# A nanobody against peptidase M15, swap by swap

The surface covered by this nanobody is made of helices and neighbouring loops on peptidase M15 from Pseudomonadota, and it mixes nonpolar side chains with charges of both signs. Every structure and binding effect described here is computed, and none has been measured.

Target sequence: MSEHFQPKEFASKDGKPSPYPLVVQQGLYDLLEMLRAKFGKAIYINSGYRSPEHNAAVGGVKNSYHVQGMAADIRPRHGKDFEKELGRLKIIANKECPGGVGFYKNFVHVDFGPYRRWNG

Starting nanobody: QVQLVESGGGLVQAGGTLKLSCAASGSTSNFANMAWYRQAPGKQRELVASIFKSGPTVYADSVKGRFTISKDNAENTLYLRMNSLKPEDTAVYYCKAIEVIRGRADDYWGQGTQVTVSS

Modelled complex:
């Protein structure tokens, strides 16, 4: 866990319990705290840990970094400034994340696997 | 006031080894992240390796298995051990540190150290 992110924010959306704390790796908390400090505002987690079953159901690749507790799909607060703030968050993630960054319409994927950039 | 000073660069033959150091001064040792970047002539600066304060590391694919990033918290010094060096590793290597105080992040960069790998 970390100052601004609690283990429950990363829980799998299929309702299955995450093996807390062993599933969400400390590196993900470190990455997100760094990105939050750069962003200057709250960061929200759309998807964190995924069980293997849930990952398959949403079309994730086998051994996804989400299954490994190494990745999160993040966004700014919903609201009137969402598109602007998402654009700013994407720029920060692109510049500062040492791992993977995926650019999606309504969120950005970040992980601390190998350096990679893609459009979703 | 944080200052980063790199050392350990130089000329080495392909297949050789170098160890880079980055000494940090002027702040507490609580960096959220430290990293090595490199820039070859005519290319954009690229990440080589990164280490988070809790220990996890990230490597560029081009250096994974050959380079090792580490940090000595007591000496506030970042290291990069570079093995099996190739001519394509020739670049200026830069140390970066990110300090987070009360939710604000500040970036610091060193001046760089030249690494030249001859074939």
């Amino acid at each position: 866990m970390s100052e601004h992110f609690q283990p429950k924010e990363f829980a799998s959306k299929d309702g299955k319990p995450s093996p807390y704390p062993l599933v969400v790796q400390q590196g993900l908390y470190d990455l997100l705290e760094m990105l939050r400090a750069k962003f200057g505002k709250a960061i929200y987690i759309n998807s964190g840990y995924r069980s293997p079953e849930h990952n398959a159901a949403v079309g994730g690749v086998k051994n996804s970094y989400h299954v490994q507790g190494m990745a999160a799909d993040i966004r700014p607060r919903h609201g009137k400034d969402f598109e602007k703030e998402l654009g700013r968050l994407k720029i920060i993630a692109n510049k500062e994340c040492p791992g993977g960054v995926g650019f999606y319409k309504n969120f950005v994927h970040v992980d601390f696997g190998p350096y990679r950039r893609w459009n979703g | 006031q944080v200052q980063l000073v790199e050392s350990g660069g130089g000329l080495v033959q392909a297949g050789g080894t170098l160890k880079l150091s980055c000494a940090a001064s002027g702040s507490t040792s609580n960096f959220a992240n430290m990293a090595w970047y490199r820039q070859a002539p005519g290319k954009q600066r690229e990440l080589v390796a990164s280490i988070f304060k809790s220990g996890p590391t990230v490597y560029a694919d081009s250096v994974k298995g050959r380079f090792t990033i580490s940090k000595d918290n007591a000496e506030n010094t970042l290291y990069l051990r570079m093995n099996s060096l190739k001519p394509e590793d020739t670049a200026v290597y830069y140390c970066k540190a990110i300090e987070v105080i009360r939710g604000r992040a500040d970036d610091y960069w060193g001046q760089g150290t030249q690494v030249t790998v001859s074939s």

Numbering runs sequentially along each chain and follows no antibody scheme. The target's helices contribute Q26, G27, D30, L31, M34, A37, K38 and E96, and its loops add P98, G99, F112, G113 and Y115. Each step makes two swaps in the template, the best design so far, and is judged against it. All swaps are in the binder.

## Step 1: F52I+Y59V

F52, in CDR2, rests against the target's D30, L31, M34 and P98, while Y59 only grazes the target's P114 and Y115. What happens when both rings give way to branched aliphatic side chains?

Result: Predicted binding is much weaker, and the template stays. The variant cannot be placed reliably on the target. Losing F52 is the likelier cause, since isoleucine lacks the broad face with which the ring spans four residues.

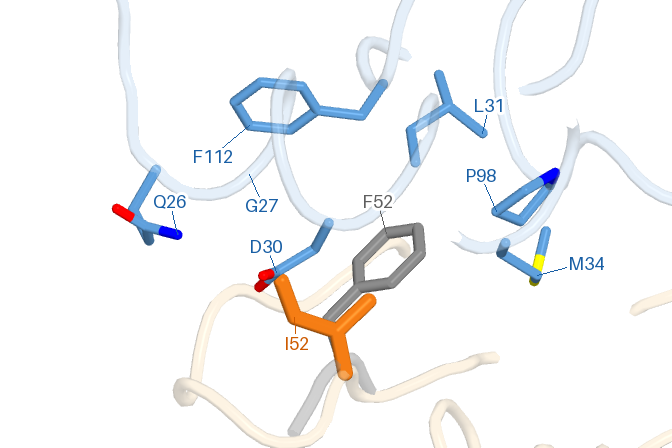
F52I, laid onto the template's pose, near the target's D30, L31, M34 and P98, with the old side chain gray, the new one orange and target residues blue. These views use one predicted model apiece and draw its polar contacts as dashes; the discussion ignores those that don't recur across predictions.

## Step 2: I98T+E99R

In CDR3, the binder's I98 lies against the target's M34 and K38, and E99 has no lasting contact. How does a smaller, more polar residue fare beside a charge reversal?

Result: The pair is rejected, with far weaker predicted binding. T98 keeps M34 but loses K38, R99 finds no steady partner, and the binder's F52 slips off M34. Lost packing may contribute, but the contacts do not explain so large a drop.

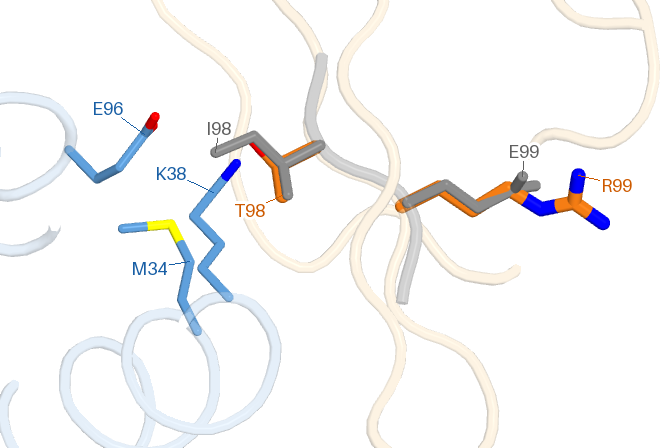
I98T+E99R with the target's M34, K38 and E96.

## Step 3: K96R+D107G

Two CDR3 residues form salt bridges: K96 with the target's E96, and D107 with the target's K38, although D107 also sits near the like-charged E96. What follows from reshaping one charge and removing the other?

Result: Predicted binding weakens sharply, so neither swap is kept. No dependable arrangement of the complex emerges. Glycine cannot pair with K38, and arginine's larger tip may fit the charged cluster poorly; either could be responsible.

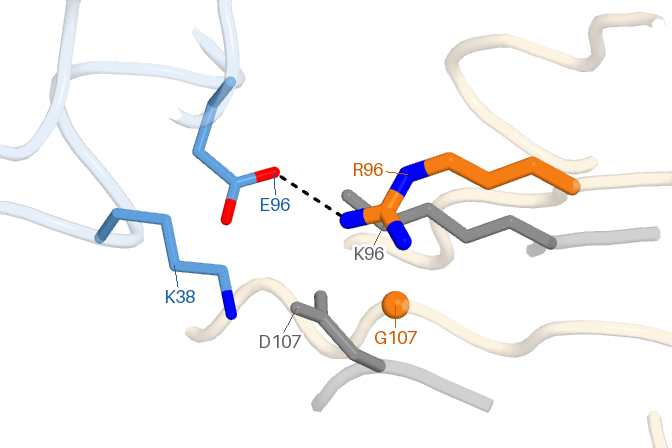
K96R+D107G with the target's K38 and E96.

## Step 4: N33T+G103S

N33, in CDR1, contacts the target's M34, and G103, in CDR3, brushes the target's A37. Do small hydroxyl side chains suit these places?

Result: Predicted binding is weaker, and the template is unchanged. T33 has no steady contact, while S103 skims the target's H4, R36 and A37. The binder's F52 trades M34 for F112. Threonine may cover the methionine less well than asparagine does.

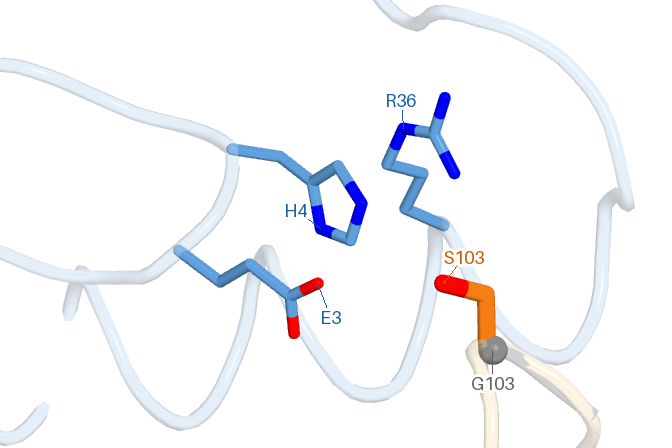
G103S with the target's E3, H4 and R36.

## Step 5: T28I+N33L

The binder's T28 makes no sustained contact, and N33 sits against the target's M34. What does a more hydrophobic CDR1 do?

Result: Predicted binding is stronger, and both swaps enter the template. I28 still has no steady partner, and L33 lightly touches the target's M34, E96 and P98. The binder's A32 now meets M34, while F52 shifts from M34 to F112. Leucine plausibly suits the methionine and proline better than an amide does, though its effect cannot be separated from that of I28.

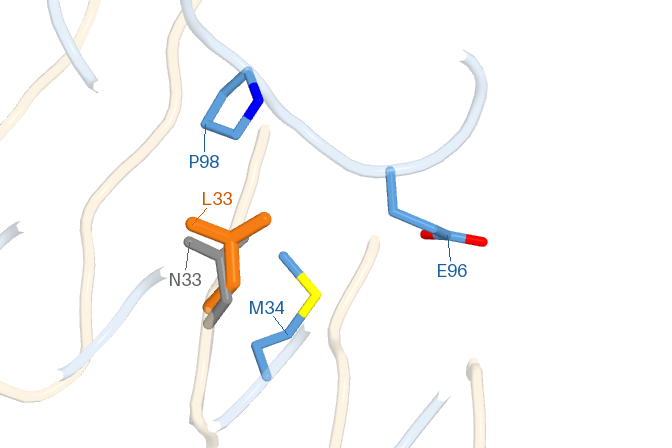
N33L with the target's M34, E96 and P98.

## Step 6: I98T+G103D

The binder's I98 still leans on the target's M34 and K38, and G103 is just within reach of A37. How does threonine at 98 fare alongside a new acid?

Result: This variant is set aside because its predicted binding is weaker. T98 only skims M34 and K38. D103 gains a hydrogen bond to the target's H4 and a salt bridge to R36, and the binder's L33 settles against P98. Polar bonds at the rim compete with water, so they may not repay the looser packing.

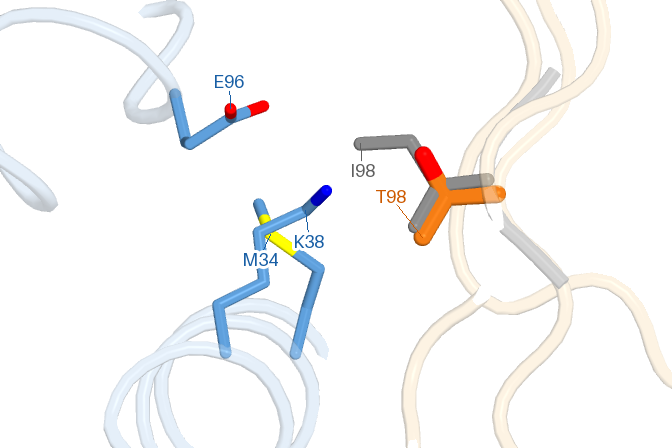
I98T with the target's M34, K38 and E96.

## Step 7: A32I+I98T

The binder's A32 touches the target's M34, as does I98, which also reaches K38. What if CDR1 gains bulk while CDR3 loses some?

Result: The pair gives stronger predicted binding and is carried forward. I32 covers the target's D30 and M34, T98 holds M34, and the binder's L33 now presses on both M34 and P98. The binder's K96 also comes near the like-charged K38.

Since I98T appears in two weaker variants, A32I is the likelier source of the gain, probably through fuller packing around M34. The two swaps may also depend on each other.

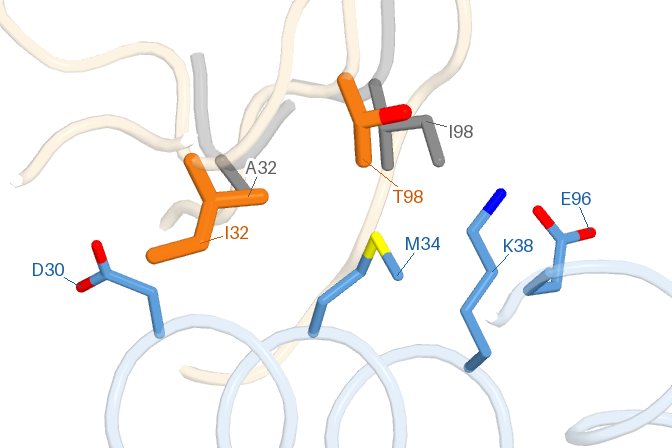
A32I+I98T with the target's D30, M34, K38 and E96.

## Step 8: I32L+D107S

The binder's I32 lies across the target's D30 and M34, and D107 pairs with K38 while sitting near E96. Can an isomer and a neutral hydroxyl do the same jobs?

Result: Predicted binding becomes much weaker, and the template stands. L32 touches the target's M34 and E33 but leaves D30. S107 offers K38 a hydrogen bond in place of the salt bridge, and the binder's K96 is no longer near K38. Both the altered branching and the missing charge are plausible costs.

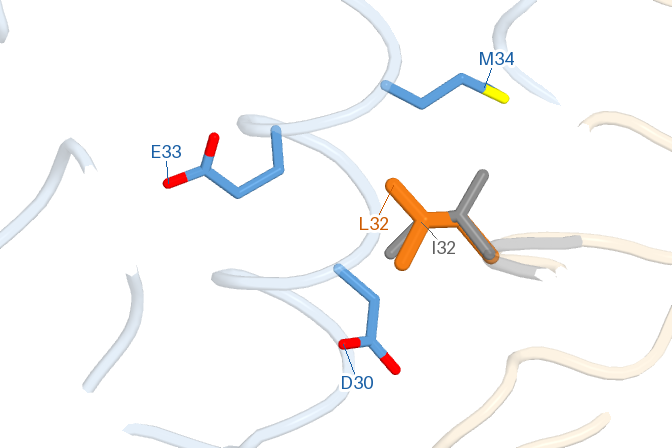
I32L with the target's D30, E33 and M34.

## Step 9: I32A+L33T

Together, the binder's I32 and L33 cover the target's D30, M34 and P98. What comes of shortening both?

Result: Far weaker predicted binding rules this pair out. The variant has no well-defined position on the target. Both swaps remove hydrophobic surface next to M34, which suggests that these neighbours jointly help anchor the binder.

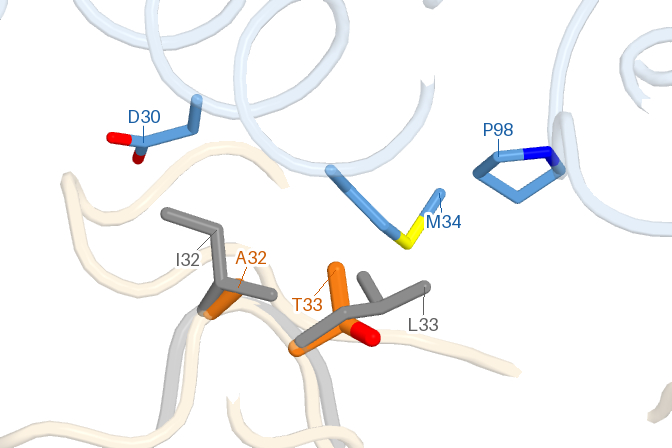
I32A+L33T, laid onto the template's pose, with the target's D30, M34 and P98.

## Step 10: V58N+T98W

V58, in CDR2, nestles against the target's P98 and F112, and the binder's T98 touches M34. What do an amide and a large ring bring?

Result: Predicted binding is weaker, so the template remains. N58 hydrogen-bonds to the target backbone at P98 and G113. W98 contacts M34 and hydrogen-bonds to E96, but the binder's L33 loses M34, and K96 is no longer close to K38. The new bonds probably fail to make up for the nonpolar packing given up at 58 and 33.

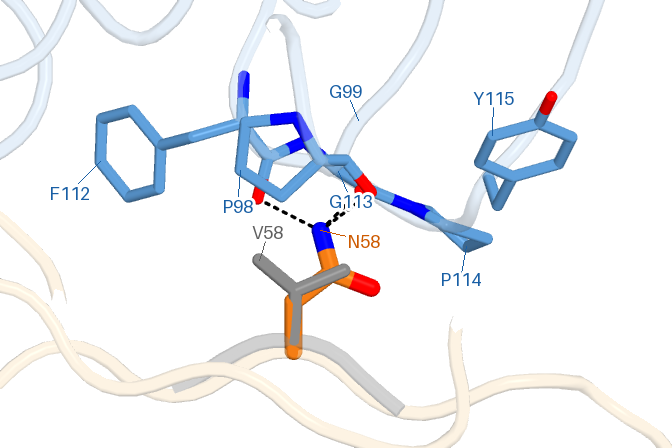
V58N with the target's P98, F112, G113 and their neighbours.

## Step 11: G103S+R104S

The binder's G103 and R104 each make only glancing contact with the target's A37. Does it matter if both become serine?

Result: Predicted binding is about the same, and the template is retained. S103 hydrogen-bonds to the target's H4, and S104 still grazes A37. This stretch of CDR3 seems to contribute little, which also points to N33T as the likelier cost in step 4.

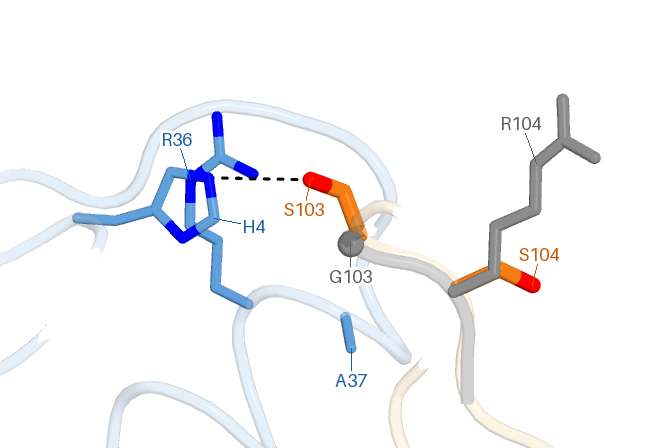
G103S+R104S with the target's H4, R36 and A37.

## Step 12: I101V+G103D

The binder's I101 has no regular contact, and G103 sits at the fringe by the target's A37. What does the acid at 103 do with this partner swap?

Result: Predicted binding hardly changes, and neither swap is adopted. V101 has no steady contact either, while D103 again forms a salt bridge with the target's R36. As in step 6, the bridge brings no net gain, perhaps because water serves both charges about as well.

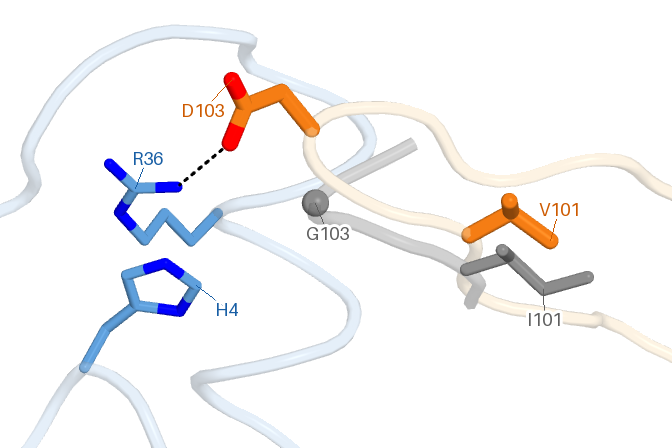
I101V+G103D with the target's H4 and R36.

## Step 13: T98D+R104W

The binder's T98 touches the target's M34, close to K38 and E96, and R104 brushes A37. How are an acid and a tryptophan received?

Result: Predicted binding is weaker, and both swaps are dropped. D98 keeps M34 and forms a salt bridge with K38, but it lies near the target's negative E96, and the binder's D107 loses its own bridge to K38. W104 merely grazes A37. The new acid appears to take over an existing partner while adding repulsion.

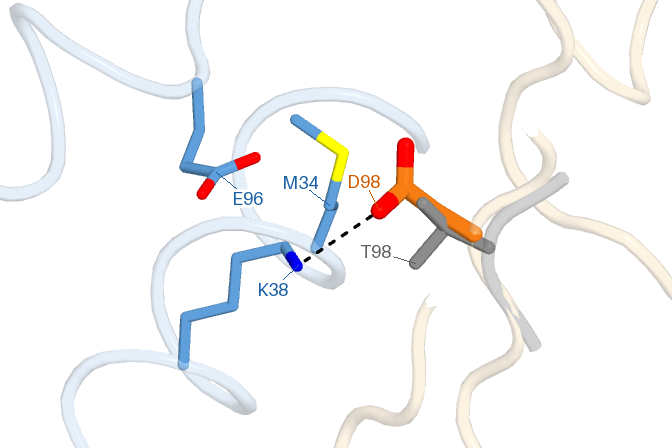
T98D with the target's M34, K38 and E96.

## Step 14: F52S+S54G

The binder's F52 spans the target's D30, L31, P98 and F112. S54 touches Q26, hydrogen-bonds to the backbone of G27, and bonds to D30 through both backbone and side chain. What happens when both are trimmed?

Result: Predicted binding is much weaker, leaving the template in place. The modelled complex is too uncertain to read contacts from. Removing the ring and the hydroxyl at 54 probably costs CDR2 both its nonpolar anchor and much of its hydrogen bonding.

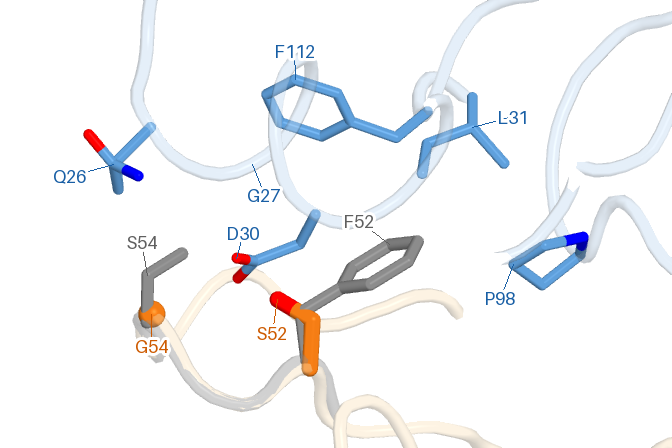
F52S+S54G, laid onto the template's pose, with the target's Q26, G27, D30, L31, P98 and F112.

## Step 15: I32R+G103I

The binder's I32 rests on the target's M34 and acidic D30, while G103 skims A37. How do a positive charge at 32 and a hydrophobic group at 103 fare?

Result: The variant is discarded, its predicted binding far weaker. R32 forms a salt bridge with D30 and contacts the target's E33, but abandons M34. I103 only brushes H4, R36 and A37, and the binder's K96 is no longer near K38. Uncovering M34 is the likelier cost, although isoleucine may also strain the loop.

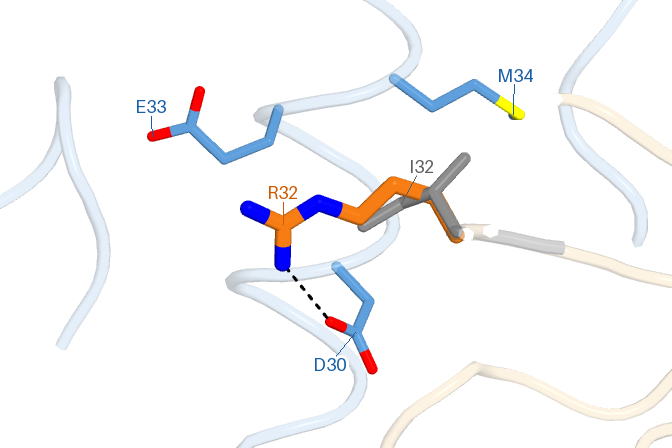
I32R with the target's D30, E33 and M34.

## Step 16: S50T+F52H

In CDR2, S50 touches the target's P98, and F52 lies against D30, L31, P98 and F112. What follows from an extra methyl group and a smaller, polar ring?

Result: Once again predicted binding is much weaker, and the template holds. No trustworthy binding position is found. Histidine probably suits this largely nonpolar patch poorly, and threonine may crowd P98.

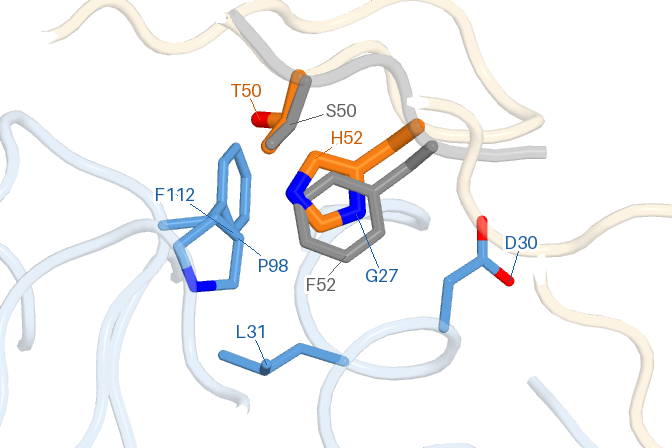
S50T+F52H with the target's G27, D30, L31, P98 and F112.

## What this target wants from a binder

The best design is the template from step 7, carrying T28I+A32I+N33L+I98T. Its predicted binding is much stronger than that of the starting nanobody, and its interface is modelled with confidence.

Final nanobody: QVQLVESGGGLVQAGGTLKLSCAASGSISNFILMAWYRQAPGKQRELVASIFKSGPTVYADSVKGRFTISKDNAENTLYLRMNSLKPEDTAVYYCKATEVIRGRADDYWGQGTQVTVSS

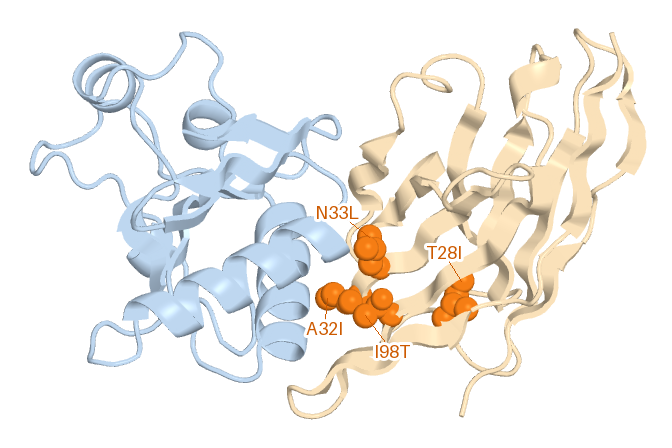
The whole final complex, with the target pale blue, the binder pale orange and the side chains that differ from the start as orange spheres.

The predictions favor close nonpolar cover over the target's M34, P98 and F112, though paired swaps make each position's share an inference. In CDR1, that means isoleucine at 32 and leucine at 33. In CDR2, it means valine at 58 and phenylalanine at 52, where every replacement tried comes with much weaker predicted binding. The binder's L47 and S50 complete the cover on P98, and P56 adds to that on F112. At binder position 98, threonine serves beside M34 when I32 is present.

Around this core, the predictions favor keeping the existing polar partners: the binder's S54 for the target's G27 and D30, K96 for the target's E96, and D107 for the target's K38. Binder positions 101, 103 and 104 tolerate some substitutions but show no benefit.

The changes to avoid are shrinking the hydrophobic anchors, adding an acid near the target's E96, and giving up packing for a new hydrogen bond or salt bridge. On this surface, the computed gains come with fuller cover of the nonpolar patch.